The starting design is a 64-residue helical minibinder against large ribosomal subunit protein uL6.

Target sequence: MASHIGKLPIAIPAGVEVKIEGQNFSAKGAKGSDSYVVPEGITAAVEGNEIVLTAADDLRPTRAKHGLARSIMAGMVKGVHDGYSKTLEIVGTGYRAVAKGQGIEFFLGYSHTITVNPPEGITLKVTDANHVVVEGTDKQVVGQVAANIRKLRAPEPYKGKGIKYSDERILRKAGKAGK

Starting binder: DVEINMMEEFLKQLKEQKYSDEAIKEFLYNFRKLRKKAEGMSVKLFYAKLQEIFIEVIKKYLNQ

This is the structural model for those sequences.
């Protein structure tokens, strides 16, 4: 029996162009393009405004491939249409980020600066000295790069100095002198 | 870690289809081998190789 997830059609939003040629799937949208080779035993077809995935049989490996392919292709469609982004905020006097080629040079109070270069599919932007945006078509890669940047100097609990997600709430402890 | 997040999505499919602990252990073993070789590898290439491992495991453990 086919995977429950694999049976769910994938909506094609306006502005996304999808091409299916045999096992070759590609998607192009406002945020970029991506491609994927659908595993043997799974057939993708466009029906109306949706992508439908059909399994060749009910064998367990085919069901596993069916669920996987649907998950990957749905994420690609969203990624090329909406894109994924995360914004980081740099907190602390003297802490900042500056653009350096395609990467970012971070000044975080260490004896040295730290340069982060974007991996394939990621764009790093400095919107101002205290804000960095990680953008890309792959949600997992965007999230991981953002997490790696935050780890360069995670927020400390007293003054909140460090790199945080822009929507992150930091619980602070009172200083030695009390409140 | 991007590589761990990728692995977890494949692992989810193995668990959903109720593959044996032995199948899961082989997948994880080959994932770790791939990671050791992955320096300089693009995200897209890493994904493709991880999917190859997944397909080999689901085929090898068809009845387990």
């Amino acid at each position: 029996m086919a995977s429950h997830i694999g049976k769910l059609p994938i909506a094609i939003p306006a502005g996304v162009e999808v091409k299916i040629e045999g096992q070759n799937f590609s998607a192009k949208g406002a945020k970029g393009s991506d491609s994927y080779v659908v595993p043997e035993g799974i057939t993708a077809a466009v029906e109306g405004n949706e992508i439908v995935l059909t399994a060749a049989d009910d064998l367990r490996p085919t069901r596993a491939k069916h669920g996987l392919a649907r998950s990957i292709m749905a994420g690609m469609v969203k990624g090329v249409h909406d894109g994924y982004s995360k914004t980081l905020e740099i907190v602390g006097t003297g802490y900042r980020a500056v653009a350096k080629g395609q990467g970012i040079e971070f000044f975080l109070g260490y004896s040295h600066t730290i340069t982060v270069n974007p991996p394939e599919g990621i764009t790093l932007k400095v919107t101002d000295a205290n804000h960095v945006v990680v953008e890309g078509t792959d949600k997992q890669v965007v999230g991981q790069v953002a997490a790696n940047i935050r780890k360069l100097r995670a927020p400390e609990p007293y003054k909140g100095k460090g790199i945080k997600y822009s929507d992150e709430r930091i619980l602070r402890k009172a200083g030695k002198a009390g409140k | 870690d991007v590589e761990i997040n990728m692995m977890e999505e494949f692992l989810k499919q193995l668990k959903e289809q109720k593959y044996s602990d032995e199948a899961i252990k082989e997948f994880l073993y080959n994932f770790r081998k791939l990671r050791k070789k992955a320096e300089g590898m693009s995200v897209k290439l890493f994904y493709a190789k991880l999917q190859e491992i997944f397909i080999e495991v689901i085929k090898k453990y068809l009845n387990q």

All structures and outcomes here come from computational prediction, and none has been confirmed by experiment.

The binder lays its first and third helices across a helix of the target. Binder Phe10, Gln13, Gln51 and Phe54 gather around target Leu68, while binder Gln17, Lys18 and Tyr19 meet target Arg60. At a second target helix, binder Asp1, Val2, Glu9 and Val43 cover a patch formed by Gln140, Val141 and Gln144. Along a target strand, binder Lys44 forms a salt bridge with Asp34, and binder Gln51 hydrogen-bonds to Tyr36.

## Variant 1: S42V/I55M

Binder Ser42, in a loop, has no stable contact with the target, and Ile55, in the third helix, only grazes target Pro39 and Lys65. It seems from the prediction that this variant binds about as strongly as the starting design, which remains the current lead.

The longer Met55 settles against both target residues, Val42 stays unengaged, and binder Lys18 loses its backbone hydrogen bond to target Arg60. The gain and loss may offset each other.

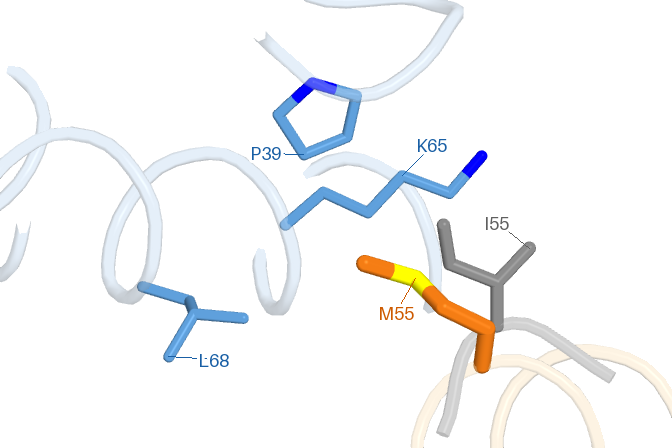
I55M beside target Pro39, Lys65 and Leu68, with the old side chain gray, the new one orange and target residues blue. Dashes in these pictures mark polar contacts in a single prediction; the text follows the consensus of the predictions, so the two can differ.

## Variant 2: K18L/I55L

Binder Lys18, in a loop, bonds through its backbone to target Arg60, and Ile55 brushes target Pro39 and Lys65. Once K18L/I55L is in the sequence, predicted affinity is far lower.

The binder cannot be placed reliably, so there are no new contacts to interpret. Leucine can make the same backbone bond, leaving an altered loop or a poor fit at position 55 as possible causes.

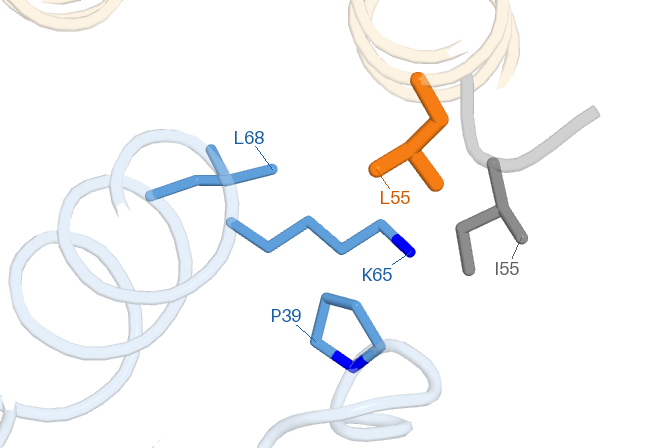
I55L with target Pro39, Lys65 and Leu68.

## Variant 3: E16V/Q51R

Binder Glu16, in the first helix, lightly touches target Ile5. Gln51, in the third, bonds to target Tyr36 and rests on Leu68. Should the binder carry E16V/Q51R, its affinity is expected to fall sharply.

No dependable binding arrangement emerges. A long, charged arginine may fit badly beside hydrophobic target Leu68, though valine's weak preference for helices could also matter.

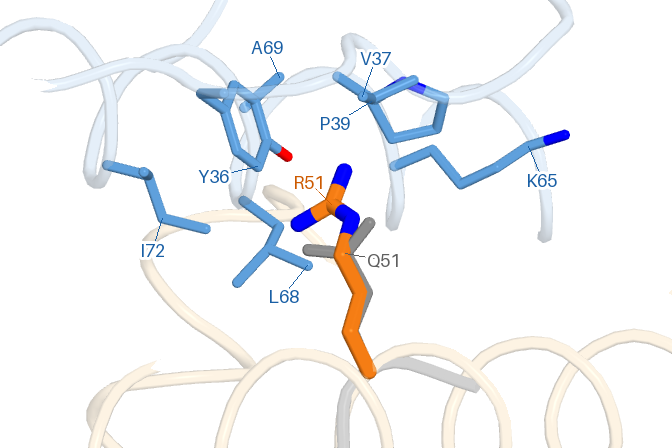
Q51R laid onto the earlier design's pose, near target Tyr36, Lys65, Leu68 and Ile72.

## Variant 4: Y19W/I58M

Binder loop residue Tyr19 lies against target Arg60, and Ile58, in the third helix, contacts target Pro61, Ala64 and Lys65. The Y19W/I58M variant seems, as modelled, to bind less strongly than the current lead.

Trp19 adds contact with target Ala64 while Met58 gives it up. The binder shifts, gaining some contacts elsewhere but drawing its Gln13 off target Gly67 and Leu68 and ending Val2's packing with target Gln144. Accommodating the larger ring may disturb the rest of the interface.

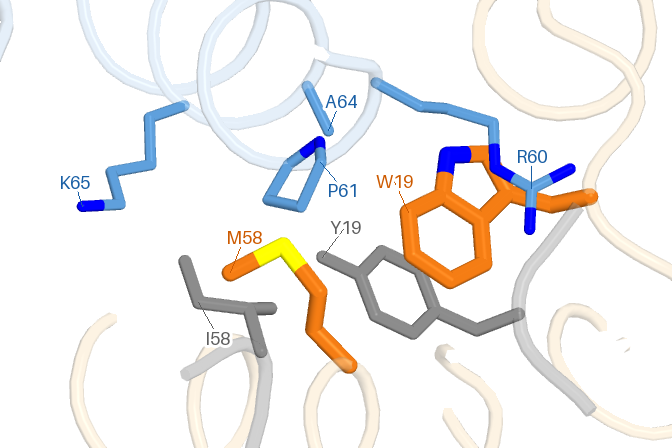
Y19W/I58M with target Arg60, Pro61, Ala64 and Lys65.

## Variant 5: Y19F/I55S

This pair removes the hydroxyl from binder Tyr19, next to target Arg60, and shortens Ile55, near target Pro39 and Lys65. With Y19F/I55S in the sequence, computed affinity is much lower.

The binder's position becomes uncertain. Serine may weaken the third helix, but its effect cannot be separated from that of the missing hydroxyl.

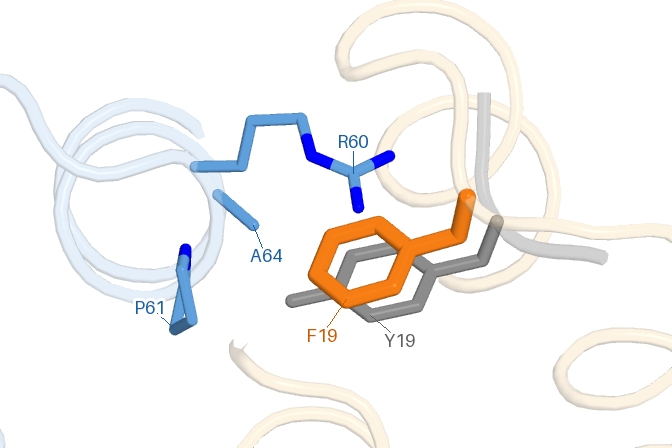
Y19F with target Arg60, Pro61 and Ala64.

## Variant 6: D1S/V2A

At the binder's N-terminus, Asp1 and Val2 make backbone hydrogen bonds to target Gln144, and Val2 also nestles against target Gln140 and Gln144. Should the binder carry D1S/V2A, its predicted affinity falls.

Ser1 finds no lasting partner, and Ala2 meets target Lys139 instead. The binder moves, and its Gln17 trades a hydrogen bond with target Arg63 for one with the backbone of Ala64. Alanine may be too small to hold this end in place.

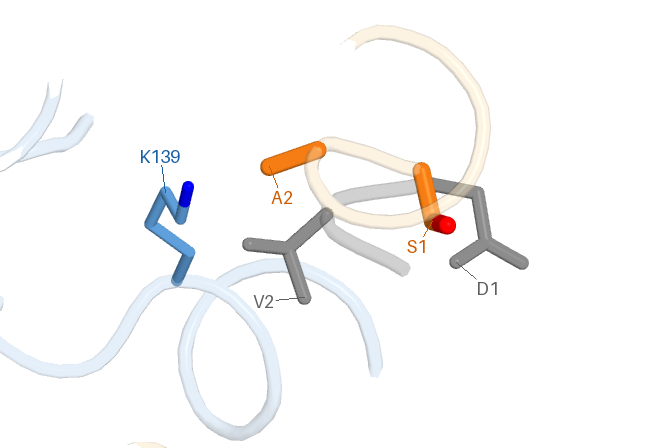
D1S/V2A near target Lys139, with the old binder laid onto the new pose.

## Variant 7: D1Y/Q51M

Binder Asp1 bonds through its backbone to target Gln144, while Gln51 spans target Tyr36 and Leu68. This variant appears in the prediction to bind far less strongly than the current lead.

There is no trustworthy placement. Methionine has roughly glutamine's reach but lacks its amide. Together with Q51R, this suggests a preference for a neutral polar group here, although neither replacement is tested alone.

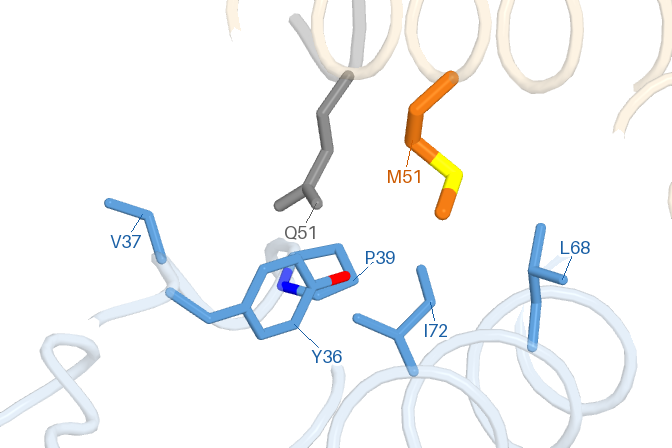
Q51M among target Tyr36, Val37, Pro39, Leu68 and Ile72.

## Variant 8: E16K/Y19F

Binder Glu16, which skims target Ile5, reverses its charge, and Tyr19, against target Arg60, loses its hydroxyl. Once E16K/Y19F is present, modelled affinity is far lower.

The complex is too uncertain to show why. One possibility is that lysine is unwelcome near a target surface already carrying Arg60 and Arg63.

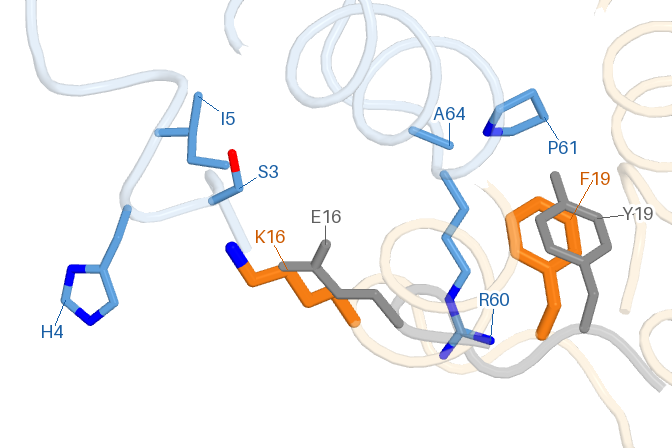
E16K/Y19F with target Ile5, Arg60, Pro61 and Ala64.

## Variant 9: D1N/Y19F

Binder Asp1, whose backbone engages target Gln144, becomes an amide, and Tyr19, on target Arg60, again becomes phenylalanine. If the binder carries D1N/Y19F, its affinity is predicted to fall.

Phe19 touches target Arg60 and Pro61, while Asn1 has no persistent contact. Phenylalanine can evidently occupy the site, so the cost may lie in the absent hydroxyl or the released N-terminus.

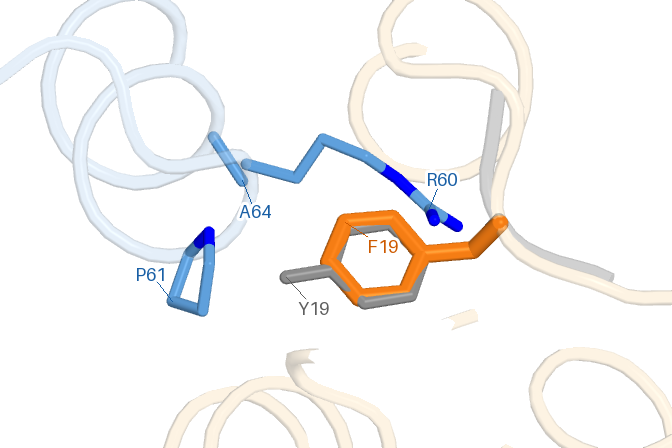
Y19F beside target Arg60, Pro61 and Ala64, with the old binder laid onto the new pose.

## Variant 10: N5L/Y19W

Binder Asn5, in the first helix, just reaches target Gln140, and Tyr19 leans on target Arg60. It seems from the modelling that the N5L/Y19W variant binds much less strongly than the current lead, still the starting design.

No reliable arrangement is found. Both variants containing Trp19 lose ground, which casts suspicion on its bulk without clearing Leu5.

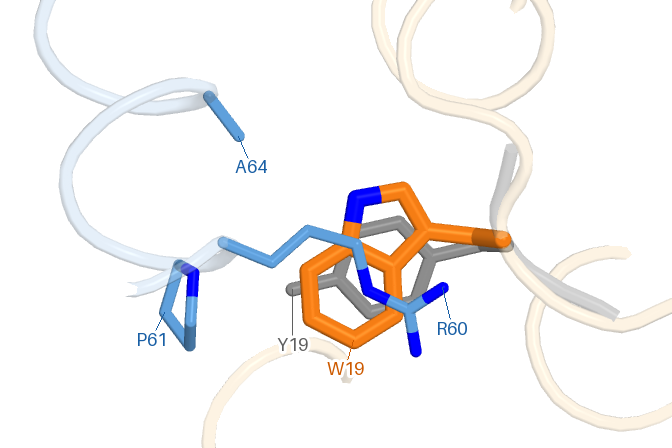
Y19W laid onto the earlier design's pose, beside target Arg60, Pro61 and Ala64.

## Variant 11: V2P/L62S

Binder Val2 opens the first helix against target Gln140 and Gln144, and Leu62, in the C-terminal loop, touches target Pro61. Once V2P/L62S is in the sequence, predicted affinity is far higher, and this variant becomes the current lead.

Pro2 fits against target Gly143, Gln144 and Ala147, without valine's backbone hydrogen bond. Ser62 still touches target Pro61, and binder Tyr47 gains contact with target Gln140. Proline is well tolerated at the start of a helix, and its rigid ring plausibly suits the shallow surface left by glycine and alanine. Ser62 may contribute too.

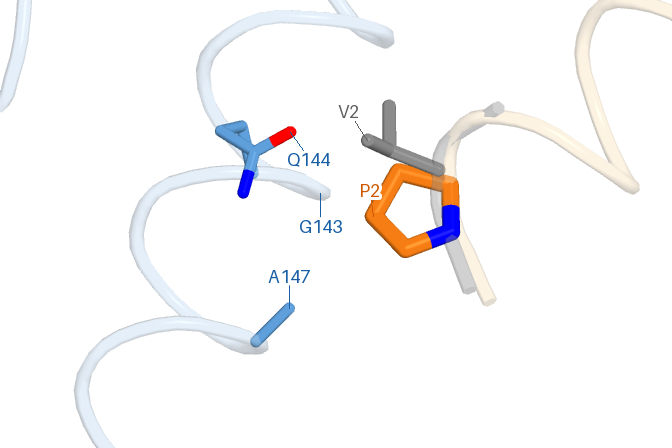
V2P with target Gly143, Gln144 and Ala147, the old binder laid onto the new pose.

## Variant 12: P2S/F54I

Binder Pro2 sits on target Gly143, Gln144 and Ala147, and Phe54, in the third helix, covers target Ala64 and Leu68. Should the binder carry P2S/F54I, its computed affinity drops far below that of the current lead.

Neither new residue keeps a stable contact. The binder shifts, separating its Tyr47 from target Ile72 and its Gln51 from target Leu68. Removing both rings probably costs hydrophobic packing on both target helices.

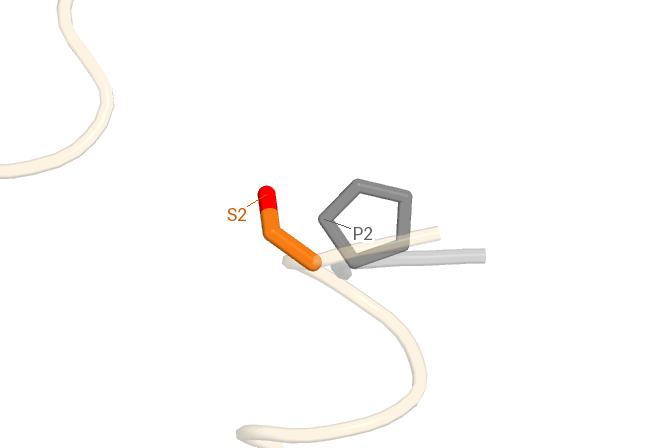
P2S with the old binder laid onto the new pose and no target residue near enough to draw.

## Variant 13: Q13M/Y19Q

Binder Gln13, in the first helix, lies over target Gly67 and Leu68, and Tyr19 meets target Arg60. The Q13M/Y19Q variant seems, by prediction, to bind less strongly than the current lead.

Met13 only brushes target Leu68, and Gln19 scarcely reaches Arg60. Binder Gln17 loses its packing on target Arg60 and Arg63 and its hydrogen bond to the latter. Gains elsewhere, including a salt bridge from binder Glu9 to target Lys139, apparently cannot make up for this loosened patch.

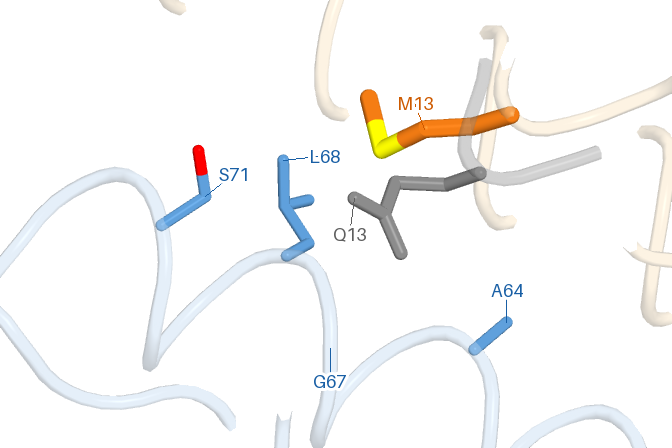
Q13M with target Ala64, Gly67, Leu68 and Ser71.

## Variant 14: Q13L/V43L

Binder Gln13 contacts target Gly67 and Leu68, while Val43, in the third helix, sits among target Gln140, Val141 and Gln144. With Q13L/V43L in place, expected affinity is much lower.

Leu13 keeps glutamine's partners, but Leu43 loses target Val141. Binder Pro2 loses target Gly143, and binder Ile55 gains target Lys65. The longer Leu43 may crowd its patch, though these modest changes do not explain so large a drop.

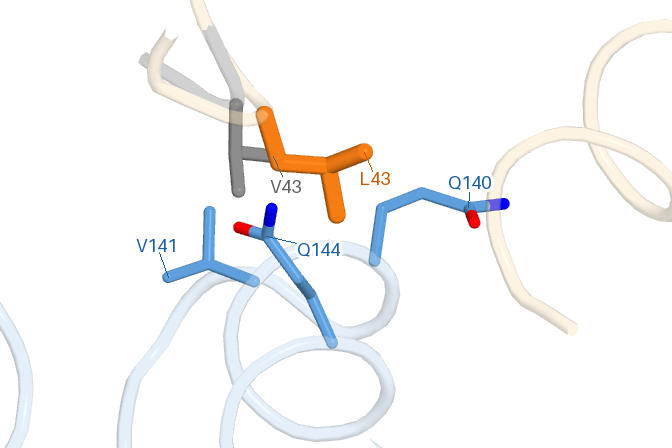
V43L with target Gln140, Val141 and Gln144.

## Variant 15: Y47R/I58S

In the binder's third helix, Tyr47 touches target Ile72 and Gln140, and Ile58 touches target Pro61, Ala64 and Lys65. Should the binder carry Y47R/I58S, its affinity is predicted to rise. Both replacements join V2P/L62S in the current lead.

Arg47 forms a salt bridge with target Asp138, which binder Lys44 relinquishes. Ser58 touches only target Pro61, and binder Val43 loses target Gln144. However, binder Gln51 gains a hydrogen bond and packing with target Tyr36, and binder Ile55 closes on target Lys65. The benefit could come from the new charge pairing, from serine letting the helix settle, or both.

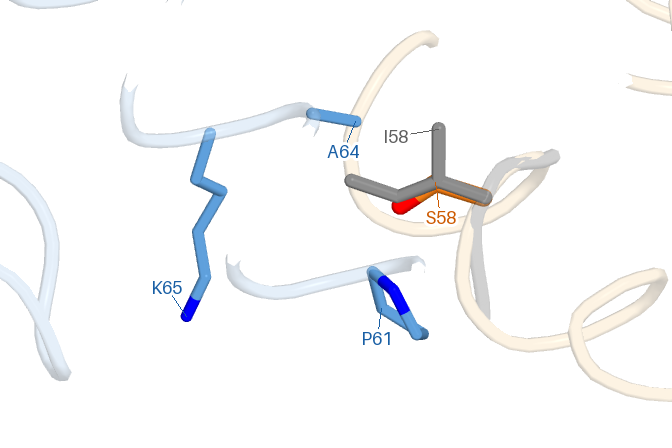
I58S with target Pro61, Ala64 and Lys65.

## Variant 16: M6I/Q17E

In the binder's first helix, Met6 rests on target Gln140. Binder Gln17 lies against target Arg60, Arg63 and Ala64 and hydrogen-bonds to Arg63. It seems that this variant, as computed, binds about as strongly as the current lead, so it is not carried forward.

Ile6 keeps methionine's contact. Glu17 retains glutamine's packing and adds salt bridges to target Lys7 and Arg63, plus a backbone bond to Arg60. The cost of stripping water from these charges may cancel their attraction.

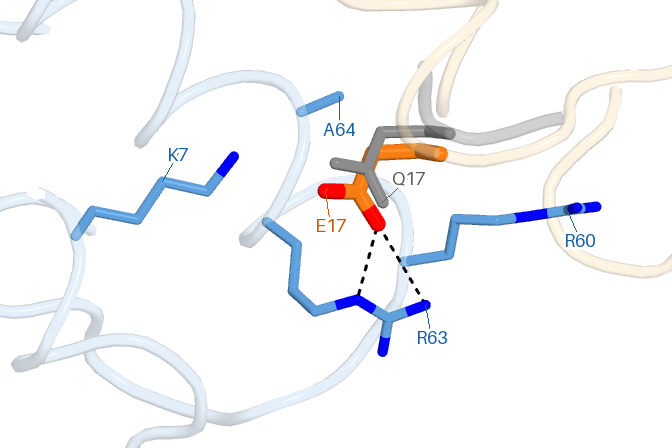
Q17E with target Lys7, Arg60, Arg63 and Ala64.

## Variant 17: M6I/V43I

Binder Met6 touches target Gln140, and Val43 touches target Gln140 and Val141. Once M6I/V43I is in the sequence, predicted affinity is essentially unchanged, and the current lead stands.

Ile6 makes no consistent contact, and Ile43 keeps only target Val141. Their packing on target Gln140 therefore looks dispensable. Isoleucine branches near the backbone as valine does, which may let it preserve a fit that leucine cannot.

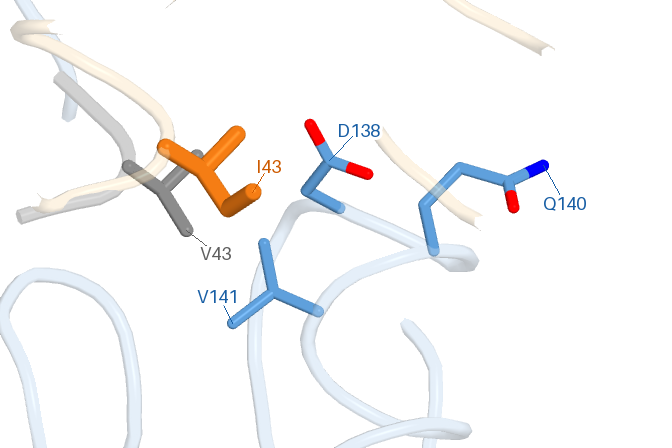
V43I with target Asp138, Gln140 and Val141.

## What the target favors

The best design overall is variant 15, which carries V2P/Y47R/I58S/L62S. It is predicted to bind far more strongly than the starting design, and its interface is modelled with confidence.

Final binder: DPEINMMEEFLKQLKEQKYSDEAIKEFLYNFRKLRKKAEGMSVKLFRAKLQEIFIEVSKKYSNQ

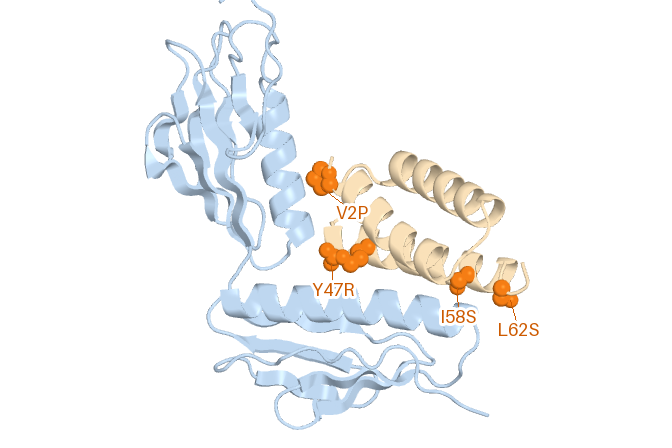
The whole final complex, with the target pale blue, the binder pale orange and the V2P/Y47R/I58S/L62S side chains as orange spheres.

Because replacements come in pairs, preferences at single positions are inferences. The predictions favor a core around target Leu68, with aromatic binder Phe10 and Phe54 flanked by Gln13 and by Gln51, whose neutral amide also reaches target Tyr36. Near target Arg60 and Arg63, they favor binder Tyr19 and either glutamine or glutamate at position 17, with Lys18 retained.

At the other end, the predictions favor a compact, rigid proline at binder position 2 against target Gly143 and Gln144, valine or isoleucine at 43 against target Val141, and positive side chains at 44 and 47 facing target Asp34 and Asp138. Small serines suffice at binder positions 58 and 62, beside target Pro61.

The predictions argue against replacing binder Asp1, Gln13, Tyr19 or Gln51, since every variant that does so fares worse. They also caution against alanine or serine at position 2, leucine at 18 or 43, and loss of the ring at 54. Extra packing or salt bridges do not by themselves raise predicted affinity, and the favored designs keep the binder seated on both target helices at once.